# Nanobody substitutions against human immunoglobulin superfamily member 10

Target, an Ig-like C2-type domain of this protein: PPVILEQRRQVIVGTWGESLKLPCTAKGTPQPSVYWVLSDGTEVKPLQFTNSKLFLFSNGTLYIRNLASSDRGTYECIATSSTGSERRVVMLT

Starting nanobody, numbered sequentially along the chain: QVQLVESGGGLVQAGGSLRLSCAASGRSISNILVAWFRQAPGKEREFVAAVNWSGSTYYADSVKGRFTISRDNAKNTVFLQMNSLKPEDTAVYYCAAIDFGPDPSDIRVKEYWGQGTQVTVSS

Modelled complex:
């Protein structure tokens, strides 16, 4: 099953107006795919900007631009392959 | 540490073309994601196009097929070719250099922004 290298559960304190990246480094054989789910259940599609706010890179990193109070919440990274799945939860405050 | 200067804006008729330039100084942008954003009066700054260090490009749905982003690392410059312009494209266009840094555990992202260049598309 996939392994995620970062903390399984993490709280991150953001500063309004700054931008962050949230890593999700998944390892496994076969190589797992990674996606992120927002607190409202929305899946973040890779390799495109969502709402001019979010960008998911192929290495699993989620870029969040220009933090605002509305960005607070839970972000869930899910690594999936034919051998199973693993998840990482980041709470952004 | 990175200074960005946009140029190439102006007034153009609908259906016309413009080519914007984003000239960087202070350091090489060859390993940095460079993006164009735009902001019309009374609206939030919105994503237009980006090009990463490997040459992969990304576009907002509203500009796909009409705009092309490219980079020239030898000139330390990124371009936005804008074709088939519409009045809705009227905005100040900003270039941004987005440096994710080498350390995946460092969650901070450094962003450098230009002053913007005005694009006005008349009907």
């Amino acid at each position: 099953p996939p392994v995620i290298l970062e903390q399984r559960r993490q709280v991150i304190v953001g500063t309004w107006g700054e931008s962050l990246k949230l890593p999700c480094t998944a390892k496994g054989t076969p190589q797992p795919s990674v996606y992120w789910v927002l607190s409202d259940g929305t899946e973040v599609k890779p390799l495109q900007f969502t709402n001019s706010k979010l960008f998911l890179f192929s290495n699993g990193t989620l870029y969040i631009r220009n933090l605002a109070s509305s960005d607070r919440g839970t972000y869930e990274c899910i690594a999936t392959s034919s051998t199973g799945s693993e998840r990482r939860v980041v709470m952004l405050t | 540490q990175v200074q960005l200067v946009e140029s190439g804006g102006g007034l153009v008729q609908a259906g016309g073309s413009l080519r914007l330039s984003c000239a960087a100084s202070g350091r090489s942008i060859s390993n940095i994601l460079v993006a164009w954003f735009r902001q019309a009066p009374g609206k939030e700054r919105e994503f237009v196009a980006a090009v990463n260090w490997s040459g992969s490009t990304y576009y907002a749905d509203s500009v796909k097929g009409r705009f092309t982003i490219s980079r020239d690392n030898a000139k330390n410059t990124v371009f936005l070719q804008m074709n088939s312009l519409k009045p809705e494209d009227t905005a100040v266009y900003y270039c941004a250099a987005i440096d994710f840094g080498p350390d995946p555990s460092d969650i901070r992202v450094k962003e450098y922004w230009g002053q913007g260049t005005q694009v006005t598309v008349s009907s």

All structures and outcomes here are computational predictions, untested by experiment.

## CDR3 position 107 and CDR2 position 58

Round 1 tried I107F. The binder's Ile107, in CDR3, packed against target Ile12 and Leu20 and made a backbone-to-backbone hydrogen bond with Lys21. The substitution was predicted to be neutral for binding, and the starting design remained the current lead. Phe107 kept Ile12 and the hydrogen bond but exchanged target Leu20 for Gln10 and Pro23, apparently an even trade.

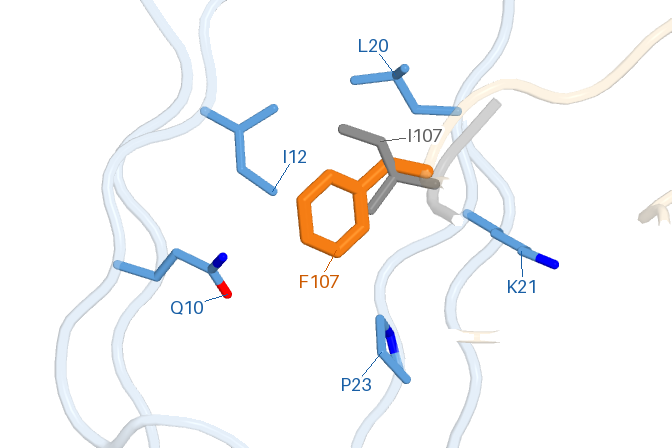
I107F near target Gln10, Ile12, Leu20, Lys21 and Pro23, with the old side chain gray, the new one orange and target residues blue. In every panel, a dashed line is a polar contact in that particular model; the discussion ignores those that don't recur across predictions.

Round 2 altered the binder by Y58L in CDR2, where Tyr58 rested on target Leu47 and Phe55. The modelled grip loosened, and the substitution was dropped. Leu58 touched the same two residues and neighbouring binder residues gained packing, so the contacts did not explain the loss.

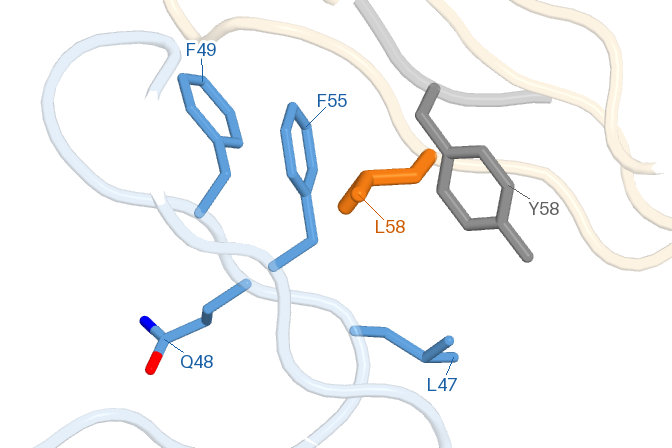
Y58L beside target Leu47, Gln48, Phe49 and Phe55.

Round 3 tested Y58R+D106E+I107L. Alongside Tyr58 and Ile107, this replaced the binder's Asp106, whose backbone hydrogen-bonded to target Lys21. Binding was expected to be far weaker than the current lead's. No reliable bound arrangement emerged, leaving the cause open, although a charged arginine beside target Leu47 and Phe55 may have been unfavourable.

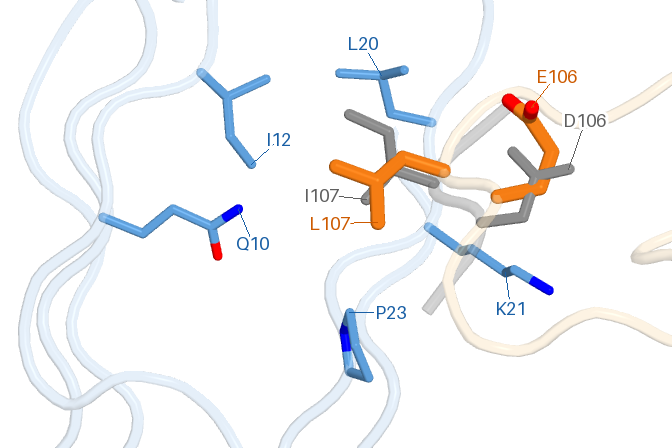
I107L and D106E with target Ile12, Leu20, Lys21 and Pro23.

Round 4 combined Y58I+G101R+D103P+I107V. Of the newly varied CDR3 residues, Gly101 grazed target Lys21 and Asp103 bonded to it through the backbone. Carrying these, the binder was impaired in predicted binding and was set aside. Ile58 and Val107 kept their predecessors' partners, while Arg101 and Pro103 only brushed Lys21. The lost hydrogen bond was one plausible cost, and the removal of Tyr58 another.

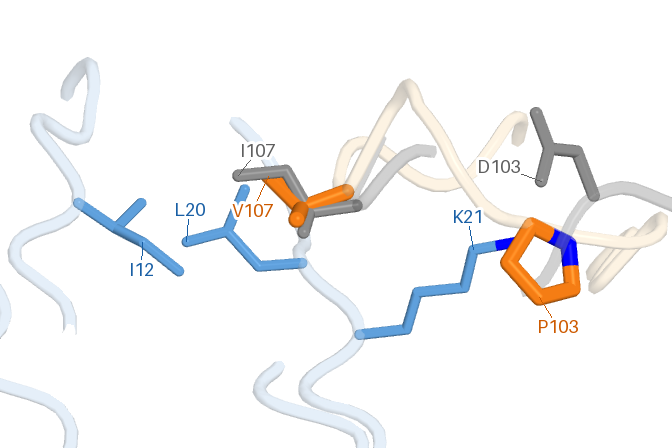
I107V and D103P near target Ile12, Leu20 and Lys21.

## The aromatic patch around target Phe49, Phe55 and Phe57

Round 5 introduced L33M+F100L+D103Y+I107F. The binder's Leu33, in CDR1, hardly reached target Phe57. Phe100, in CDR3, packed on target Lys21, Phe57 and Tyr63, and its backbone bonded to Lys21, as did those of residues 103 and 107. The set was predicted to benefit binding and became the current lead.

Met33 now packed on target Phe55 and Phe57, Leu100 gave up Tyr63, Phe107 sat as in round 1, and all three bonds to Lys21 survived. The binder's Trp53 and Pro104 also gained target Phe57 and Pro23, respectively. A flexible methionine plausibly suited the aromatic patch, but no single substitution could be credited.

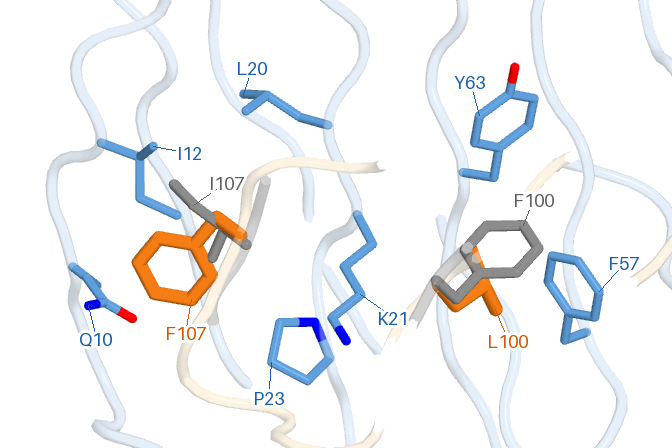
I107F and F100L among target Ile12, Lys21, Pro23, Phe57 and Tyr63.

Round 6 altered the binder by W53T+Y58D+K110E. In CDR2, Trp53 lay against target Phe57 and Tyr58 against Leu47 and Phe55, while Lys110 in CDR3 had no stable partner. The computed grip tightened, and all three substitutions were carried forward.

Asp58 packed on target Gln48 and hydrogen-bonded to the backbone of Phe49, whereas Thr53 and Glu110 made no lasting contact. The binder's Ala50, Leu100 and Trp113 gained target Phe49, Thr61 and Arg65, respectively. Phe107 lost target Gln10, and Val109 lost a backbone bond to Ser19. A short carboxylate accepting a hydrogen bond at a strand edge was a plausible contributor, though it was not tested alone.

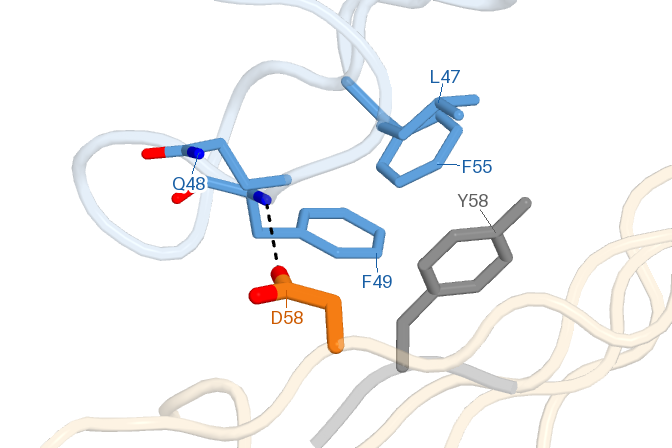
Y58D beside target Leu47, Gln48, Phe49 and Phe55.

## CDR3 along target Ser19 to Pro23

Round 7 tried P102L at a CDR3 position with no consistent target contact. Binding was expected to be on par with the current lead's, which was retained. Leu102 found no partner either, so the extra hydrophobic surface probably went unused.

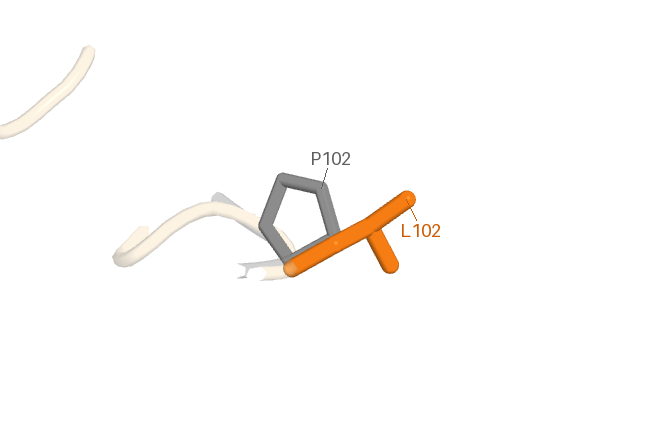
P102L, with no target residue close enough to be drawn.

Round 8 tested M33L+L100F+F107N+R108G. The binder's Met33 by now spanned target Phe49, Phe55 and Phe57, and Leu100 lay on Lys21, Phe57 and Thr61. Phe107 covered target Ile12 and Pro23, while Arg108 skimmed Ser19 and Lys21. This variant was greatly impaired in predicted binding and was discarded.

Leu33 kept only target Phe57, Phe100 lost Thr61, and Gly108 remained marginal. Asn107 lost target Pro23 but added a bond to the Lys21 backbone. The binder's framework residues Phe37 and Arg45 both let go of target Arg65, suggesting that the disturbance spread beyond the substituted sites.

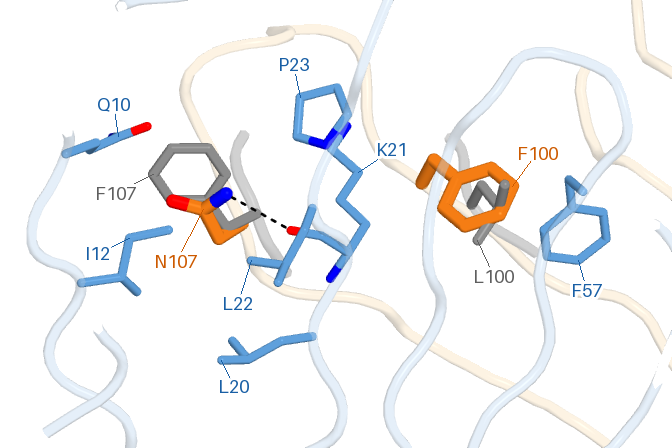
F107N and L100F with target Ile12, Lys21, Pro23 and Phe57.

Round 9 applied L100Q+F107L+V109W. Besides Leu100 and Phe107, it replaced the binder's Val109, which nestled among target Ser19, Leu20, Lys21 and Tyr63. The combination was predicted to be highly detrimental, and the current lead stood. No dependable complex was obtained. Tryptophan may have been too large for the valine's site, or glutamine too polar beside target Phe57.

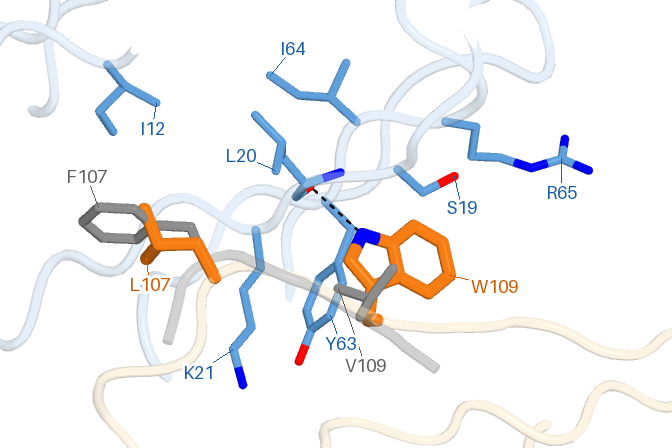
V109W and F107L near target Ile12, Ser19, Leu20, Lys21 and Tyr63.

Round 10 altered the binder by I32F+L100F+P104E+F107I. Ile32, in CDR1, had no regular partner, Pro104 rested on target Pro23, and Leu100 and Phe107 sat as before. The modelled grip loosened sharply, so none was kept.

Phe32 made no steady contact, Phe100 lost target Thr61, and Ile107 returned to Ile12 and Leu20. Glu104 lay near target Glu6, where like charges could repel. The whole binder also shifted, pulling Met33 off target Phe49 and Phe55. Either the charge or the larger ring at 100 could have contributed.

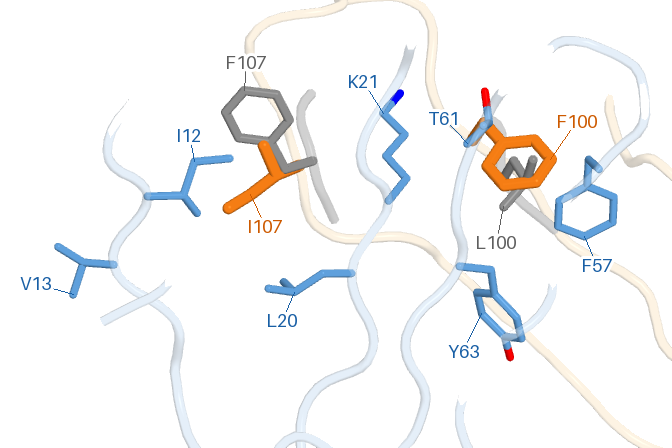
F107I and L100F with target Ile12, Leu20, Lys21, Phe57 and Thr61.

Round 11 tried P104Y alone, replacing the proline that touched target Pro23. Expected binding matched the current lead's, and the proline stayed. Tyr104 had no steady partner, but the loop adjusted: the binder's Pro102 took over a backbone bond to target Lys21 from Tyr103, which now packed on and hydrogen-bonded to Glu6. These gains may have offset the losses.

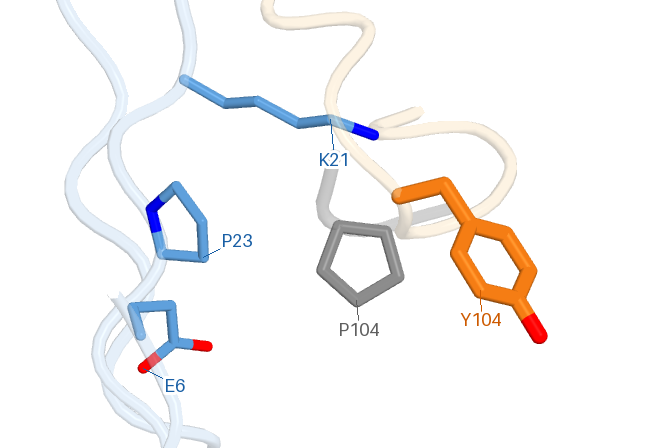
P104Y near target Glu6, Lys21 and Pro23.

## Position 100 and the surrounding loops

Round 12 combined D58N+L100F+F107I. The binder's Asp58 had engaged target Gln48 and the Phe49 backbone, Leu100 had touched Lys21, Phe57 and Thr61, and Phe107 had covered Ile12 and Pro23. With these substitutions, predicted binding was severely impaired, and the variant was dropped.

Asn58 kept its partners and added a bond to the target's Leu47 backbone, Phe100 added Tyr63, and Ile107 traded Pro23 for Leu20. Elsewhere, the binder's Ala50, Pro104 and Trp113 lost target Phe49, Pro23 and Arg65. Local gains seemed to have come at the expense of the wider fit.

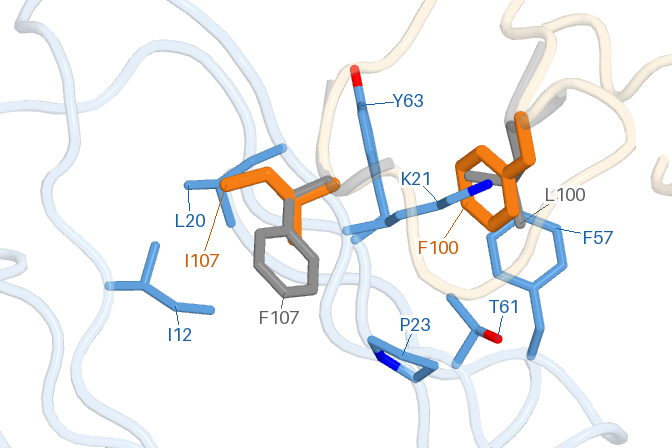
L100F and F107I among target Ile12, Leu20, Lys21, Phe57, Thr61 and Tyr63.

Round 13 isolated L100F, replacing the leucine that lay on target Lys21, Phe57 and Thr61. It was predicted to be strongly detrimental, and Leu100 was retained. Phe100 lost target Thr61 and the binder shifted, with Met33 leaving target Phe49 and Phe55, and Phe37 leaving Arg65. In this background, the ring was probably too bulky to let the rest of the interface settle. This substitution could by itself have accounted for rounds 8, 10 and 12, so their other changes could not be judged from those results.

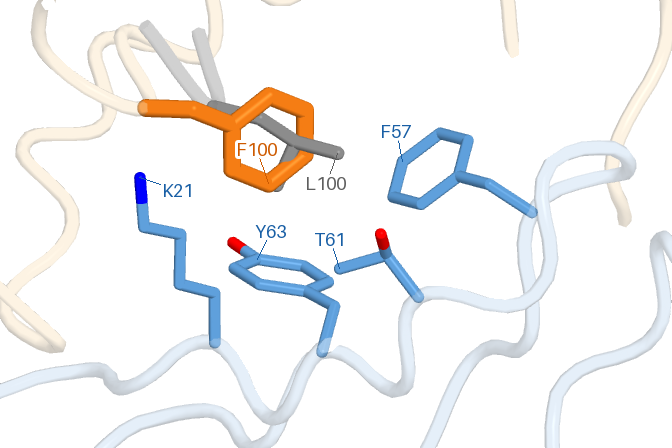
L100F beside target Lys21, Phe57, Thr61 and Tyr63.

Round 14 altered the binder by I32F alone, at the CDR1 position that lacked a stable target partner. The computed grip tightened, and this variant became the current lead. Phe32 made no steady contact either, so the interface did not explain the gain; an effect on loop shape was possible. Round 10 had evidently masked any such benefit.

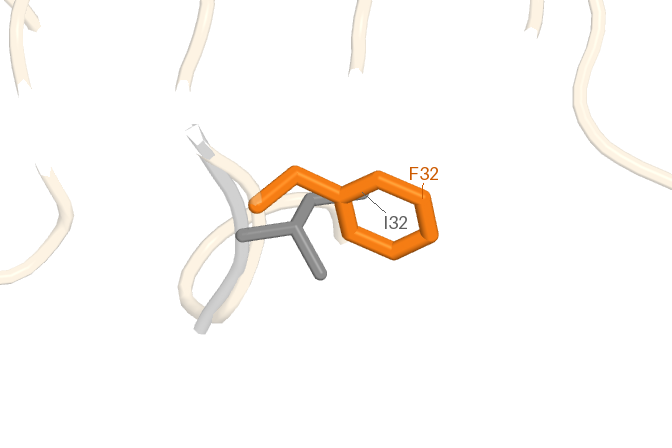
I32F, with no target residue near enough to be shown.

Round 15 tested N52M+F107S+V109I. The binder's Asn52, in CDR2, only fringed target Leu47, Phe55 and Phe57. Phe107 lay on target Ile12 and Pro23, and Val109 on Ser19, Leu20, Lys21 and Tyr63. Binding was expected to be about equal to the current lead's, and the set was not adopted.

Met52 packed on target Leu47 and Phe55, and Ile109 kept the valine's partners. Ser107 lost both its packing and its backbone bond to target Lys21. The new CDR2 packing may have compensated, or position 107 may have mattered less than its contacts implied.

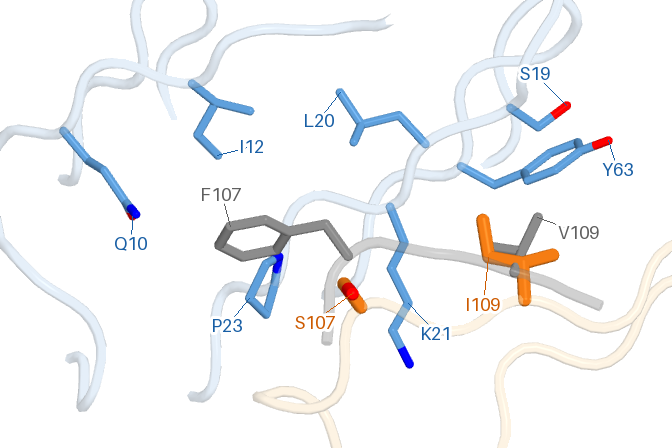
V109I and F107S with target Ile12, Ser19, Leu20, Lys21, Pro23 and Tyr63.

Round 16 introduced A50V+S56T+L100V+E111L. In CDR2, Ala50 packed on target Phe49 and Ser56 grazed Leu47. In CDR3, Leu100 sat as before and Glu111 hydrogen-bonded to target Ser19 and Tyr63. The binder was heavily impaired in predicted binding, and the current lead was kept. The variant could not be placed with confidence. Leucine cannot form the glutamate's side-chain hydrogen bonds, which offered one explanation, though crowding at 50 or a poor fit at 100 was also possible.

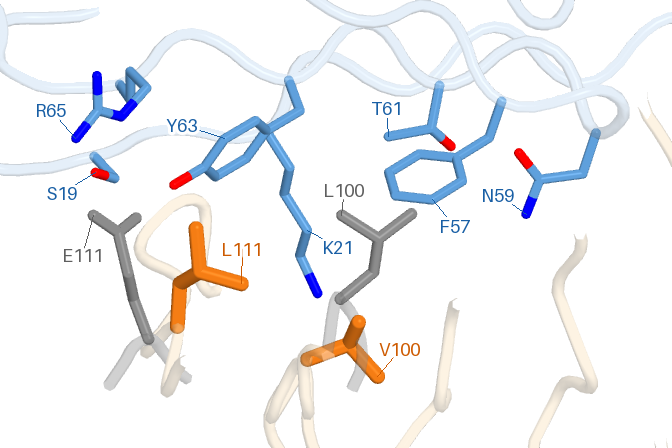
L100V and E111L near target Ser19, Lys21, Phe57, Thr61 and Tyr63.

Round 17 applied I98L+L100Q+E111R, changing Leu100 and Glu111 along with Ile98, a CDR3 residue that packed on target Tyr63. The set was predicted to be very detrimental and was not kept. Again no trustworthy complex formed. Reversing the charge at 111, adding polarity at 100 and reshaping 98 could each have disrupted the fit around target Tyr63 and Phe57.

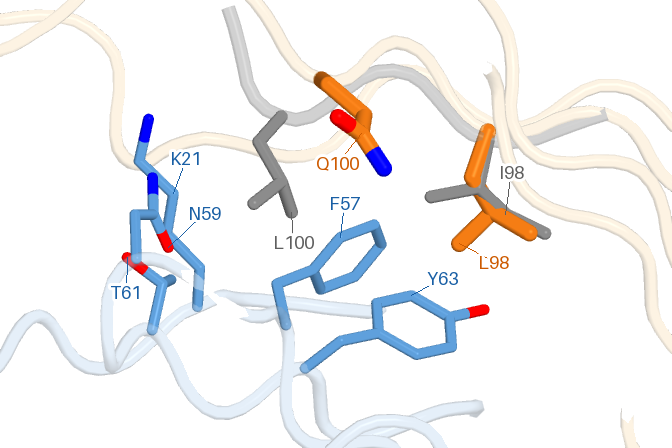
L100Q and I98L laid onto the earlier design's pose, near target Lys21, Phe57, Thr61 and Tyr63.

## The whole interface

The best design came from round 14 and carried I32F+L33M+W53T+Y58D+F100L+D103Y+I107F+K110E. Its interface was confidently modelled, and its predicted binding was far better than the starting nanobody's.

Final sequence: QVQLVESGGGLVQAGGSLRLSCAASGRSISNFMVAWFRQAPGKEREFVAAVNTSGSTDYADSVKGRFTISRDNAKNTVFLQMNSLKPEDTAVYYCAAIDLGPYPSDFRVEEYWGQGTQVTVSS

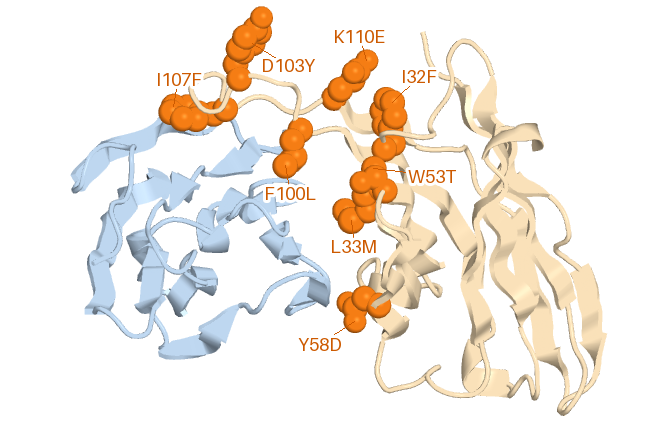
The final complex, with the target pale blue, the binder pale orange and side chains that differ from the start as orange spheres.

The predictions favoured a binder that covered two neighbouring target surfaces. At the aromatic patch, binder Met33 spanned target Phe49, Phe55 and Phe57, while Ala35, Phe37, Phe47 and Ala50 gathered around Phe49. Asp58 bonded to that residue's backbone, and framework Phe37 and Trp113 packed on target Arg65. Phe32 helped without steady contact.

On the other surface, the backbones of CDR3 residues 100, 103, 106 and 107 held target Lys21. The clearest side-chain preference was for leucine over phenylalanine at binder position 100. Around target Tyr63, the favoured design kept aliphatic Ile98 and Val109, with Glu111 as a hydrogen-bond acceptor. Positions 102 and 104 each tolerated a different side chain, and either phenylalanine or isoleucine served at 107 in the starting design.

The predictions argued most directly against phenylalanine at 100 in the improved binder and against leucine in place of Tyr58. On weaker evidence from combined substitutions, they also disfavoured glutamine or valine at 100, tryptophan at 109, an acidic residue at 104 near target Glu6, and the loss of Glu111.